The binder, an antibody Fv, covered a face of β-strands and neighbouring loops on the CobW C-terminal domain of human zinc-regulated GTPase metalloprotein activator 1B. Every structure here was a prediction, and every verdict on binding came from computing on those structures, not from measurement.

Target sequence: IVTITFEVPGNAKEEHLNMFIQNLLWEKNVRNKDNHCMEVIRLKGLVSIKDKSQQVIVQGVHELYDLEETPVSWKDDTERTNRLVLLGRNLDKDILKQLFIATV

Starting design: VH: EVQLVQSGAEVKKPGASVKVSCKASGYIKLFFEIHWVRQAPGQGLEWIGGIDLDDGETYYRRKFQGRVTMTADTSTSTVYMELSSLRSEDTAVYYCARIFRNIEFDLKLSFYWGQGTLVTVSS VL: DVQVTQSPSSLSASVGDRVTITCRSSQSLLNSKGNNGLSWYLHKPGKAPQLLIYDGSSRASGVPDRFSGSGSGTDFTLTISSLQPEDFATYYCLQVLDPLLTFGQGTKVEIK

In silico complex, binder last:
């Protein structure tokens, strides 16, 4: 079991973010360099969703996840940075980061 | 929606202990701390302490050090605060609050609170 | 420990009045990222506290425009520009710079 953390600037499109999470948790079709399925046990994130001014919390355990819009706003003059933490097996940080980048 | 549901009111005698629970509905325990705040009759809000749900690290106000214990049960998403050697001055409404550690701003924020638990300490 | 002191302890006001409450910290609450570890809360009997202002001056989502926060470092102010009937409550500042959090004594805003 390993924990990986990465940061990605920009605003995620909500539909693409949902697809990213569902591929990891529901479809379980994301594989590492050795072609082993990445098993995500827990997912945590602070994300910026396109067209929302509020920070959004992402939490996931197995096939269950939630997007929680918070009362905290991103600052207008600061580049928004998405921050994710994943706990699991066979995780590849670079692959997961690139898949997340594709949501932005 | 986030909800924190606390255990019911308690009546205790001086010298006893009380254990108040705080259950987070729909939550996974990561990124958050659960802190406890009380208000005695006629008094302001008083922070007691908190527990970091990631690593179990606890923080207690010096006044309560040695009398308070905070624990978490990850399988039930429930945090407990136990206060021992109760005195009449411990009569208060006890609130749990979810503290969001906003790493972007390096700030702790609380926007979800339990409904409160009245603890009465009397002879 | 970081101490925060509110002023006044109480005040009487009428609907429509401008209300100003101050909070002074024993040390600077400005963190290394340039954010102030000071929040303002509203509390009514029988209800949980409600966050109004974070970072010294940022209004939480859903909080009316009449609430504003200002100040930095050690001196902070909560202003209610035009008091409404639902604003009669006790207001608290909370410092969150130190891991051991500290509330101010509270300011009770009462109807005149």
């Amino acid at each position: 079991i390993v924990t990986i953390t990465f940061e990605v600037p920009g605003n995620a499109k909500e539909e693409h973010l949902n697809m990213f999470i569902q591929n990891l948790l529901w479809e379980k079709n994301v594989r590492n360099k050795d072609n082993h399925c990445m098993e995500v046990i827990r997912l945590k994130g602070l994300v910026s969703i396109k067209d929302k001014s509020q920070q959004v919390i992402v939490q996931g355990v197995h096939e269950l996840y939630d997007l929680e819009e918070t009362p905290v706003s991103w600052k207008d003059d600061t580049e928004r940075t998405n921050r994710l933490v994943l706990l699991g097996r066979n995780l590849d940080k670079d692959i997961l980061k690139q898949l997340f980048i594709a949501t932005v | 929606e986030v909800q924190l549901v606390q255990s019911g009111a308690e009546v205790k005698k001086p010298g006893a202990s009380v254990k108040v629970s705080c259950k987070a509905s729909g939550y996974i325990k990561l990124f958050f701390e659960i802190h406890w705040v009380r208000q005695a009759p006629g008094q302001g809000l008083e922070w007691i302490g908190g527990i970091d749900l990631d690593d179990g690290e606890t923080y207690y106000r010096r006044k309560f050090q040695g009398r308070v214990t905070m624990t978490a049960d990850t399988s039930t998403s429930t945090v407990y605060m136990e206060l021992s050697s109760l005195r009449s001055e411990d009569t208060a409404v006890y609130y749990c609050a979810r503290i969001f550690r906003n790493i972007e701003f390096d700030l702790k924020l609380s926007f979800y609170w339990g409904q409160g638990t009245l603890v009465t300490v009397s002879s | 420990d970081v101490q925060v002191t509110q002023s006044p302890s109480s005040l009487s006001a009428s609907v429509g009045d401008r209300v100003t409450i101050t909070c002074r910290s024993s040390q600077s609450l400005l963190n290394s990222k340039g954010n102030n570890g000071l929040s303002w809360y509203l509390h009514k009997p029988g209800k949980a506290p409600q966050l109004l202002i974070y970072d010294g001056s940022s209004r939480a989502s859903g909080v009316p425009d009449r609430f504003s926060g200002s100040g930095s470092g050690t001196d902070f102010t909560l202003t209610i520009s035009s008091l409404q009937p639902e604003d009669f409550a006790t207001y608290y500042c909370l410092q969150v710079l130190d891991p051991l959090l500290t509330f101010g004594q509270g300011t009770k805003v009462e109807i005149k």

Binder residues carry H: (heavy chain) or L: (light chain), and target residues have no prefix. Numbering is sequential along each chain. In the starting model, the heavy-chain loops lay across K44, L46, I57 and E68, while the light chain met the loop from P71 to K75. Each step mutated the running best and was compared with it.

## Step 1: H:L30E/H:F105G/H:D106P

Predicted binding was weaker with H:L30E/H:F105G/H:D106P. H:L30 had rested against K44 and H:F105 against V72 and K75, while H:D106 had no consistent partner. The variant could not be placed reliably, so lost hydrophobic contact and a reshaped CDR-H3 were only possible causes.

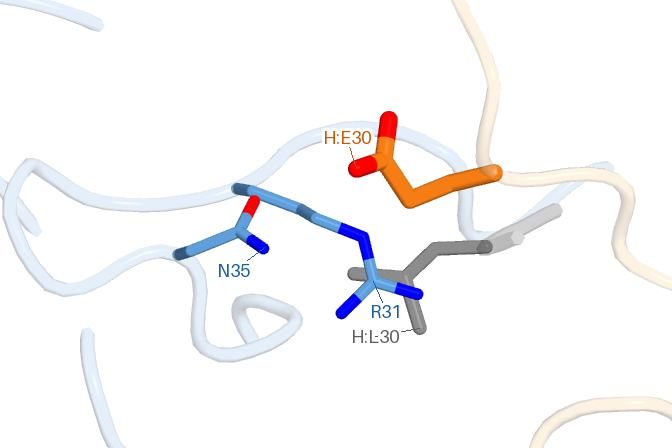
H:L30E near R31 and N35, with the old binder overlaid on the new pose, the old side chain gray, the new one orange and target residues blue. The close-ups each come from a single predicted structure, whose polar contacts are dashed; only those that persist from model to model count as bonds in the text.

## Step 2: H:E104L

H:E104L performed about the same in silico and was not kept. The glutamate had lain against W74, and the leucine variant's pose was uncertain. The negative charge seemed to offer no clear advantage here.

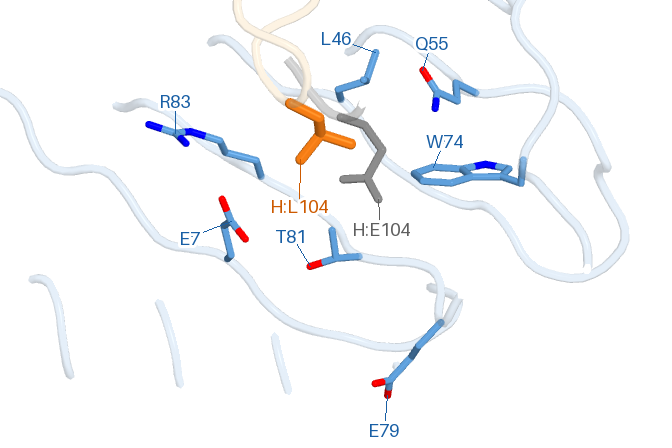
H:E104L with L46, Q55, W74 and R83.

## Step 3: H:R98Y/L:N35Q

H:R98Y/L:N35Q was expected to hurt binding. H:R98 had formed a salt bridge with E68, and L:N35 a hydrogen bond with K75. Tyrosine cannot replace the charge and glutamine has a longer reach, so either could have mattered, but no dependable pose emerged.

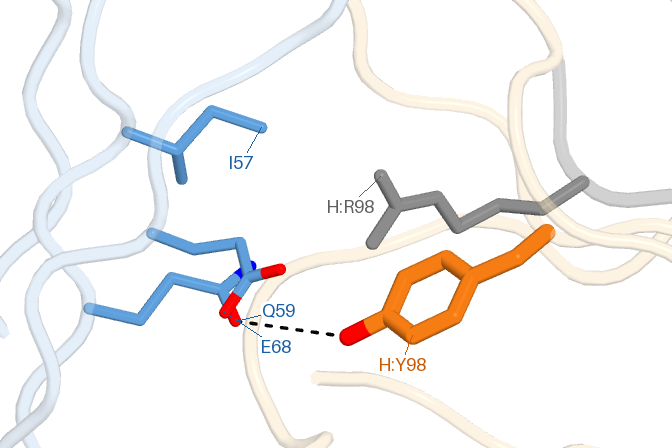
H:R98Y with I57, Q59 and E68.

## Step 4: H:D54E/H:F100I

The predicted effect of H:D54E/H:F100I was probably negative. H:D54 had paired with K44, and H:F100 had covered L46 and I57. The new contacts were unresolved. Glutamate preserved the charge, whereas the smaller isoleucine may have covered that hydrophobic patch less well.

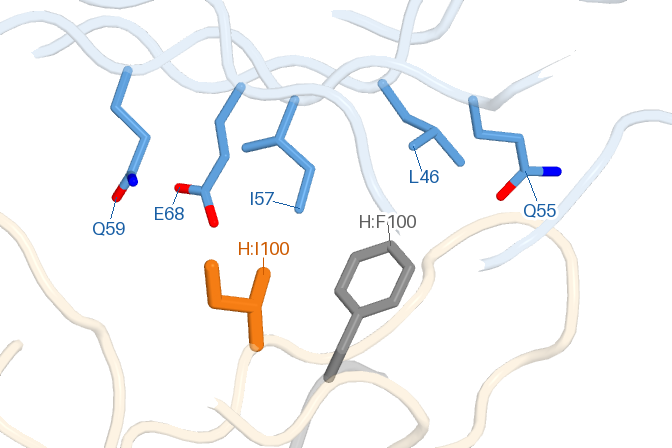
H:F100I with L46, Q55 and I57.

## Step 5: L:Y54I

The framework mutation L:Y54I underperformed in silico, leaving the starting design as the running best. The tyrosine had leaned on V72 and hydrogen-bonded to the S73 backbone. Isoleucine has neither ring nor hydroxyl, a plausible cause, although its own placement was unclear.

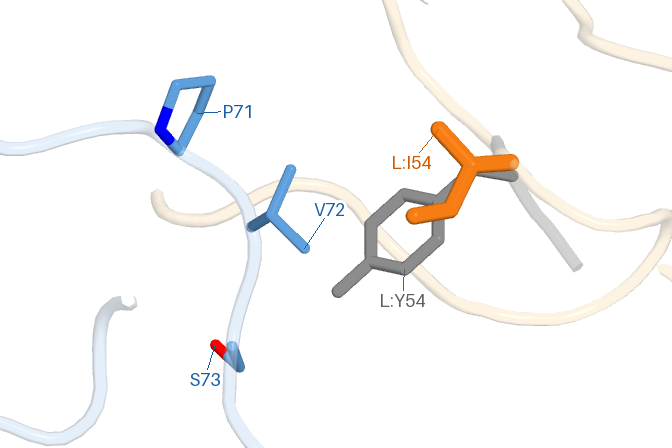
L:Y54I with P71, V72 and S73.

## Step 6: H:K29Y/H:F31Q

Predicted binding was stronger with H:K29Y/H:F31Q, which became the running best. In CDR-H1, H:K29 had held a positive charge near R42; the neutral tyrosine only grazed Q59. H:Q31 kept the phenylalanine's contact with K44 and added hydrogen bonds to the backbone of G45 and V58. Relief of repulsion, the new bonds or both could have been responsible.

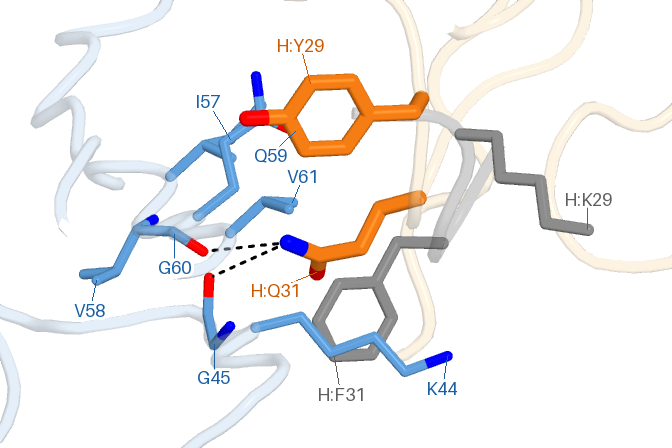
H:K29Y/H:F31Q with K44, G45, V58 and Q59.

## Step 7: H:Y27I/H:D54F/H:I103W

H:Y27I/H:D54F/H:I103W had a large negative predicted effect. H:Y27 had touched L64, H:D54 had bridged to R42 and K44, and H:I103 had lain against R83. No reliable pose remained. Removing an acid beside two basic residues was a likely cost, though inseparable from the other mutations.

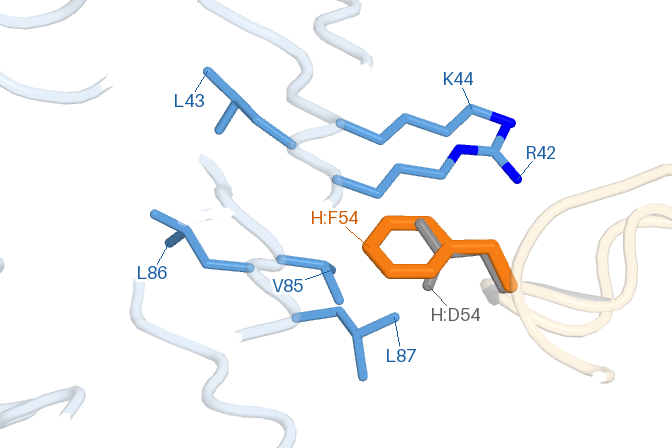
H:D54F with R42, K44 and V85, the old binder overlaid on the new pose.

## Step 8: H:L30Q

On its own, H:L30Q made predicted binding far weaker. The leucine had nestled against R42 and K44, whose long hydrocarbon stems offer nonpolar surface despite their charged tips. Polar glutamine probably suited that surface poorly, though the model gave it no trustworthy position.

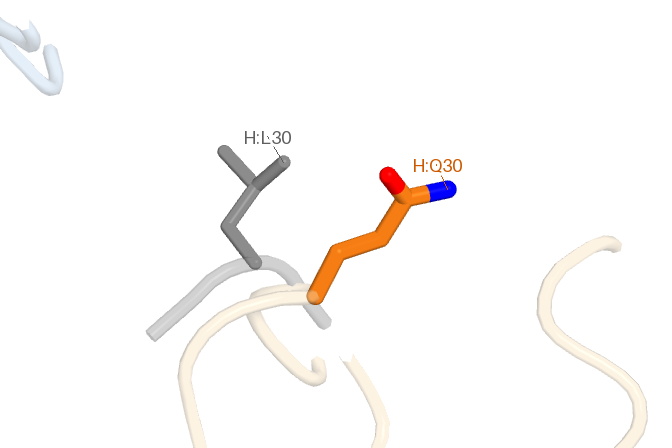
H:L30Q, the old binder overlaid on the new pose, with no target residue near enough to draw.

## Step 9: H:L30H/H:R98W/H:Y112K

H:L30H/H:R98W/H:Y112K slightly underperformed in silico. Histidine retained the leucine's contacts with R42 and K44. H:W98 gave up the E68 salt bridge, but H:K112 formed one where tyrosine had only brushed E68, perhaps compensating in part. Elsewhere, H:D54 lost its bridge to R42, and H:E1 came near the like-charged E68.

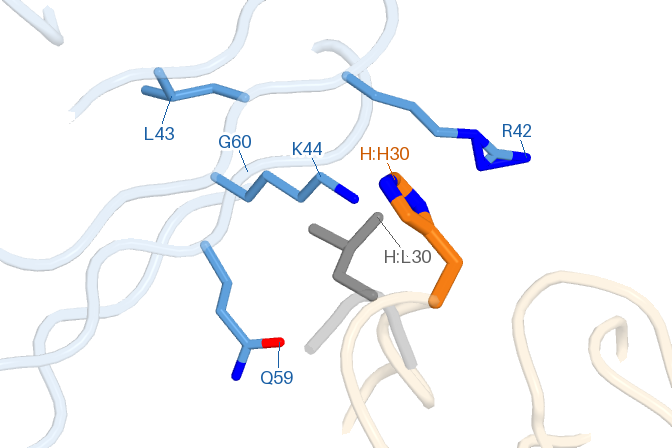
H:L30H with R42, K44 and Q59.

## Step 10: H:F100I/H:F105S/H:F111Y

H:F100I/H:F105S/H:F111Y was expected to hurt binding greatly. In CDR-H3, H:F100 had covered L46 and I57, H:F105 had met V72 and K75, and H:F111 had met T70 and P71. Smaller or more polar replacements may have eroded this packing, but the new complex was too uncertain to read.

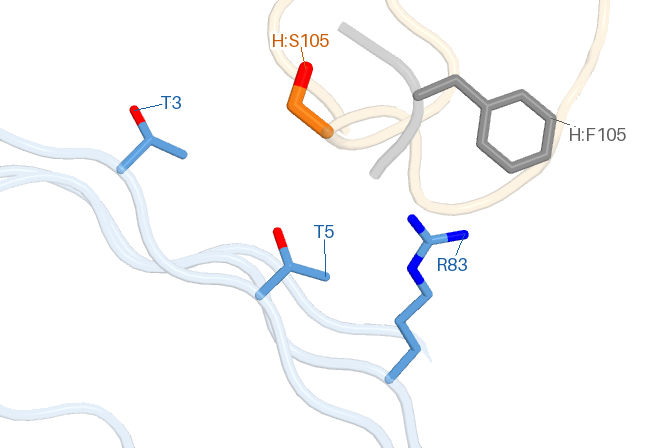
H:F105S with T3, T5 and R83, the old binder overlaid on the new pose.

## Step 11: H:Q31F/H:D54E/H:I103L

H:Q31F/H:D54E/H:I103L outperformed the running best in silico and was carried forward. The restored H:F31 traded glutamine's hydrogen bonds for broad packing along R42 to K44 and Q59 to V61. H:E54 kept the K44 salt bridge but now simply rested against R42, and H:L103 reached G45 and L46 as well as R83. Wider nonpolar coverage may have explained the gain, though no mutation was isolated.

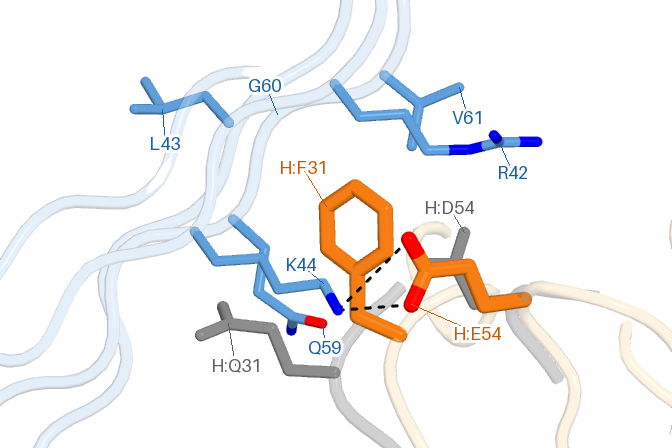
H:Q31F/H:D54E with R42, K44, Q59 and V61, the old binder overlaid on the new pose.

## Step 12: H:F32S/H:F111Y

Predicted binding was much weaker after H:F32S/H:F111Y. H:F32 had covered I57 and Q59, whereas serine found no lasting contact. H:Y111 hydrogen-bonded to E68 and lay on T70 and P71 instead of P71 and V72. The bridge from H:E54 to K44 also disappeared. The added hydrogen bonds, including some from H:Y27, apparently could not offset these losses.

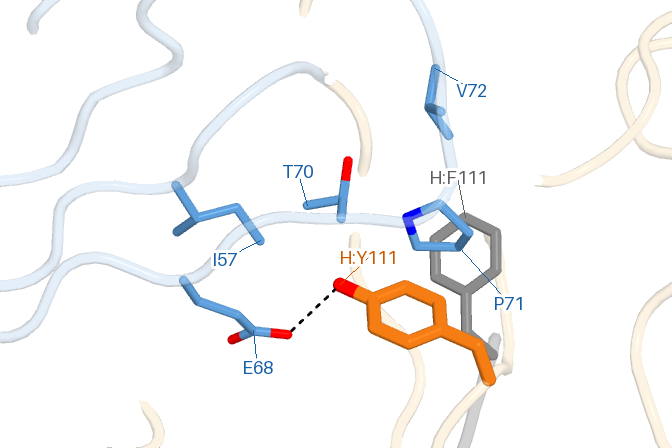
H:F111Y with E68, T70, P71 and V72.

## Step 13: H:E104W

H:E104W was expected to help binding and joined the running best. Glutamate had hydrogen-bonded to Q55 and touched R83; tryptophan spread across K44, G45, L46, R83 and V85. Its broad ring seemed to suit the surface left open by G45, which has no side chain. H:L103 ceded G45 and L46 and H:N102 lost its bond to Q55, while H:L30 gained contacts with K44 and Q59.

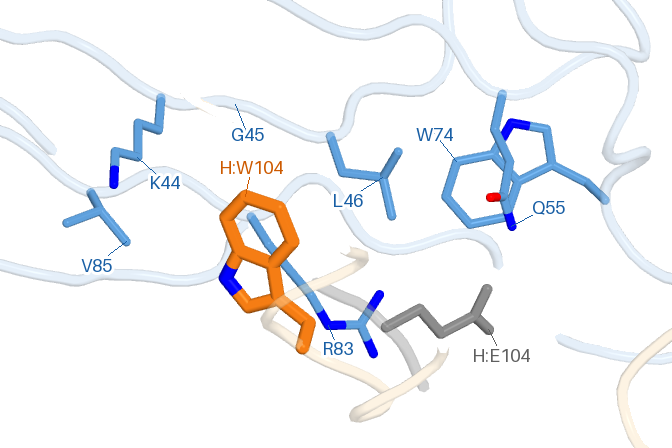
H:E104W with K44, G45, L46, R83 and V85.

## Step 14: H:I28E/H:F31Q/L:A60L

The predicted effect of H:I28E/H:F31Q/L:A60L was strongly negative. H:I28 had sat against Q59, L64 and Y65, H:F31 had covered K44, I57 and Q59, and L:A60 had skimmed P71. The variant lacked a convincing pose. Since H:Q31 had been tolerated earlier, a charge beside L64 was a reasonable but unproven suspect.

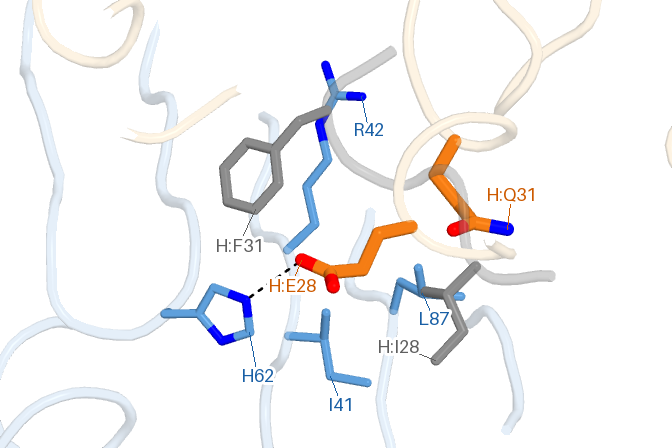
H:I28E/H:F31Q with I41, R42, H62 and L87, the old binder overlaid on the new pose.

## Step 15: H:F31D/H:E54Q

H:F31D/H:E54Q underperformed by a wide margin in silico. It removed both the ring on K44, I57 and Q59 and the charge that paired with R42 and K44. The new geometry was unclear, but an acid at H:31 seemed no substitute for that combination.

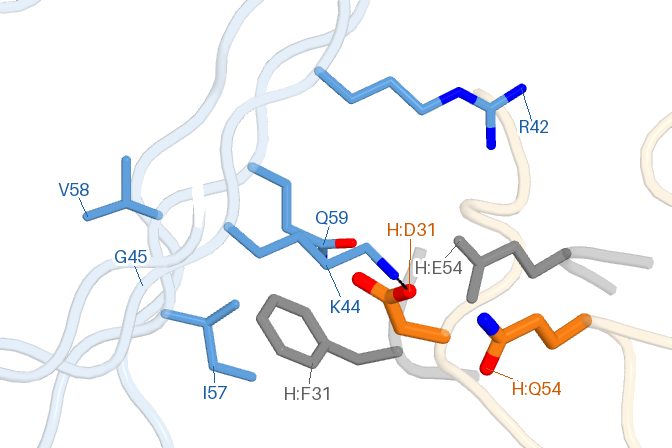
H:F31D/H:E54Q with R42, K44, I57 and Q59.

## Step 16: H:L30T/H:F111Y

With H:L30T/H:F111Y, predicted binding was far weaker. Threonine touched R42 and K44 but lost the leucine's hold on Q59 and V61, and H:I28 let go of Q59 and L64. H:Y111 again bonded to E68 and left V72. A rearranged CDR-H1, the shifted ring or both may have been the cause.

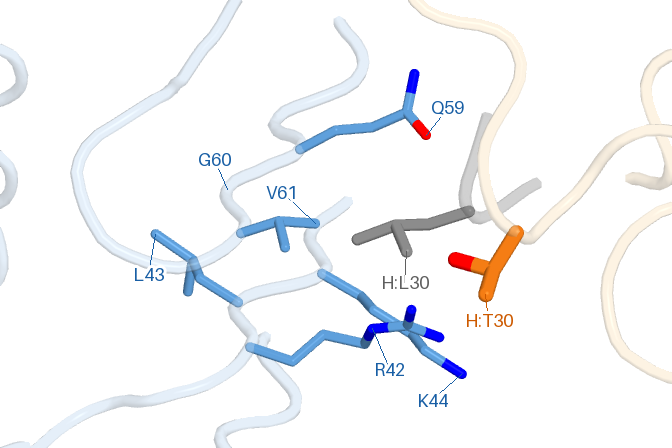
H:L30T with R42, K44, Q59 and V61.

## Step 17: H:L30T/H:W104L

H:L30T/H:W104L was expected to hurt binding severely. H:T30 kept the backbone hydrogen bond to Q59 but packed only against R42. H:L104 reached L46, W74 and R83, leaving the tryptophan's contacts with K44, G45 and V85 unfilled. The pose shifted and H:I28 again lost Q59 and L64, suggesting that the smaller side chains seated the loops less well.

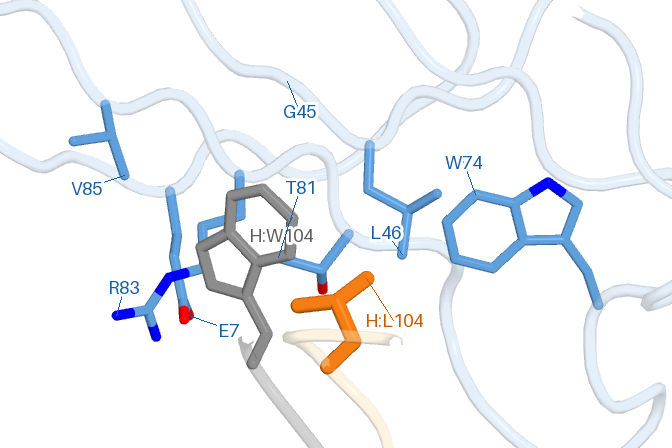
H:W104L with G45, L46, W74, R83 and V85.

## Step 18: H:L30T/H:F105D/L:G56I

H:L30T/H:F105D/L:G56I greatly underperformed in silico. H:T30 touched K44 and hydrogen-bonded to Q59 but missed V61, and H:I28 once more lost Q59. H:F105 had only brushed L46 and R83, and neither H:D105 nor either residue at L:56 held a steady contact. The contacts thus pointed toward CDR-H1 while saying little about the other mutations.

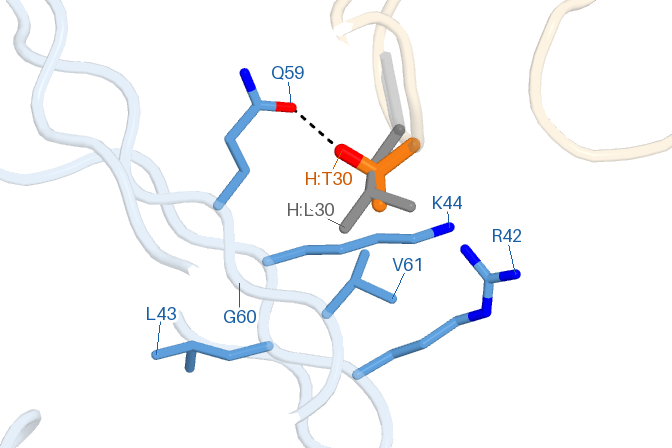
H:L30T with K44, Q59, G60 and V61.

## The overall best and what the target favored

The best design came from step 13: VH: EVQLVQSGAEVKKPGASVKVSCKASGYIYLFFEIHWVRQAPGQGLEWIGGIDLEDGETYYRRKFQGRVTMTADTSTSTVYMELSSLRSEDTAVYYCARIFRNLWFDLKLSFYWGQGTLVTVSS VL: DVQVTQSPSSLSASVGDRVTITCRSSQSLLNSKGNNGLSWYLHKPGKAPQLLIYDGSSRASGVPDRFSGSGSGTDFTLTISSLQPEDFATYYCLQVLDPLLTFGQGTKVEIK

It differed from the start by H:K29Y/H:D54E/H:I103L/H:E104W. Its predicted binding was far stronger, with an interface modelled at moderate confidence.

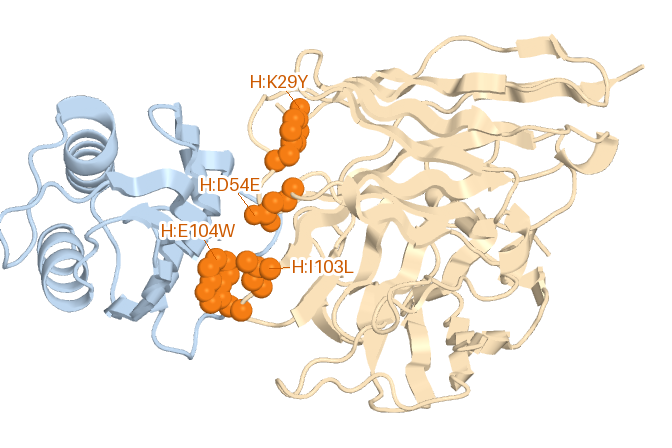
The final complex, with the target pale blue, the binder pale orange and side chains that differ from the start as orange spheres.

The predictions favored broad hydrophobic coverage of the strands. Single mutations gave the clearest support to tryptophan at H:104 over G45, L46 and V85, leucine at H:30 beside K44, and tyrosine at L:54 against the V72 loop. Contacts and combined mutations also suggested keeping H:I28 near L64, phenylalanines at H:31, H:32 and H:100 around I57, and H:F111 on P71 and V72. Backbone hydrogen bonds tied H:I28 and H:L30 to Q59, and L:S61 to P71.

The favored charges complemented the target: an acid at H:54 for R42 and K44, arginine at H:98 for E68, and probably no positive charge at H:29. The predictions argued against polar residues at H:30 and, less directly, against shrinking the aromatics around I57 or placing tyrosine at H:111, even when that added a hydrogen bond.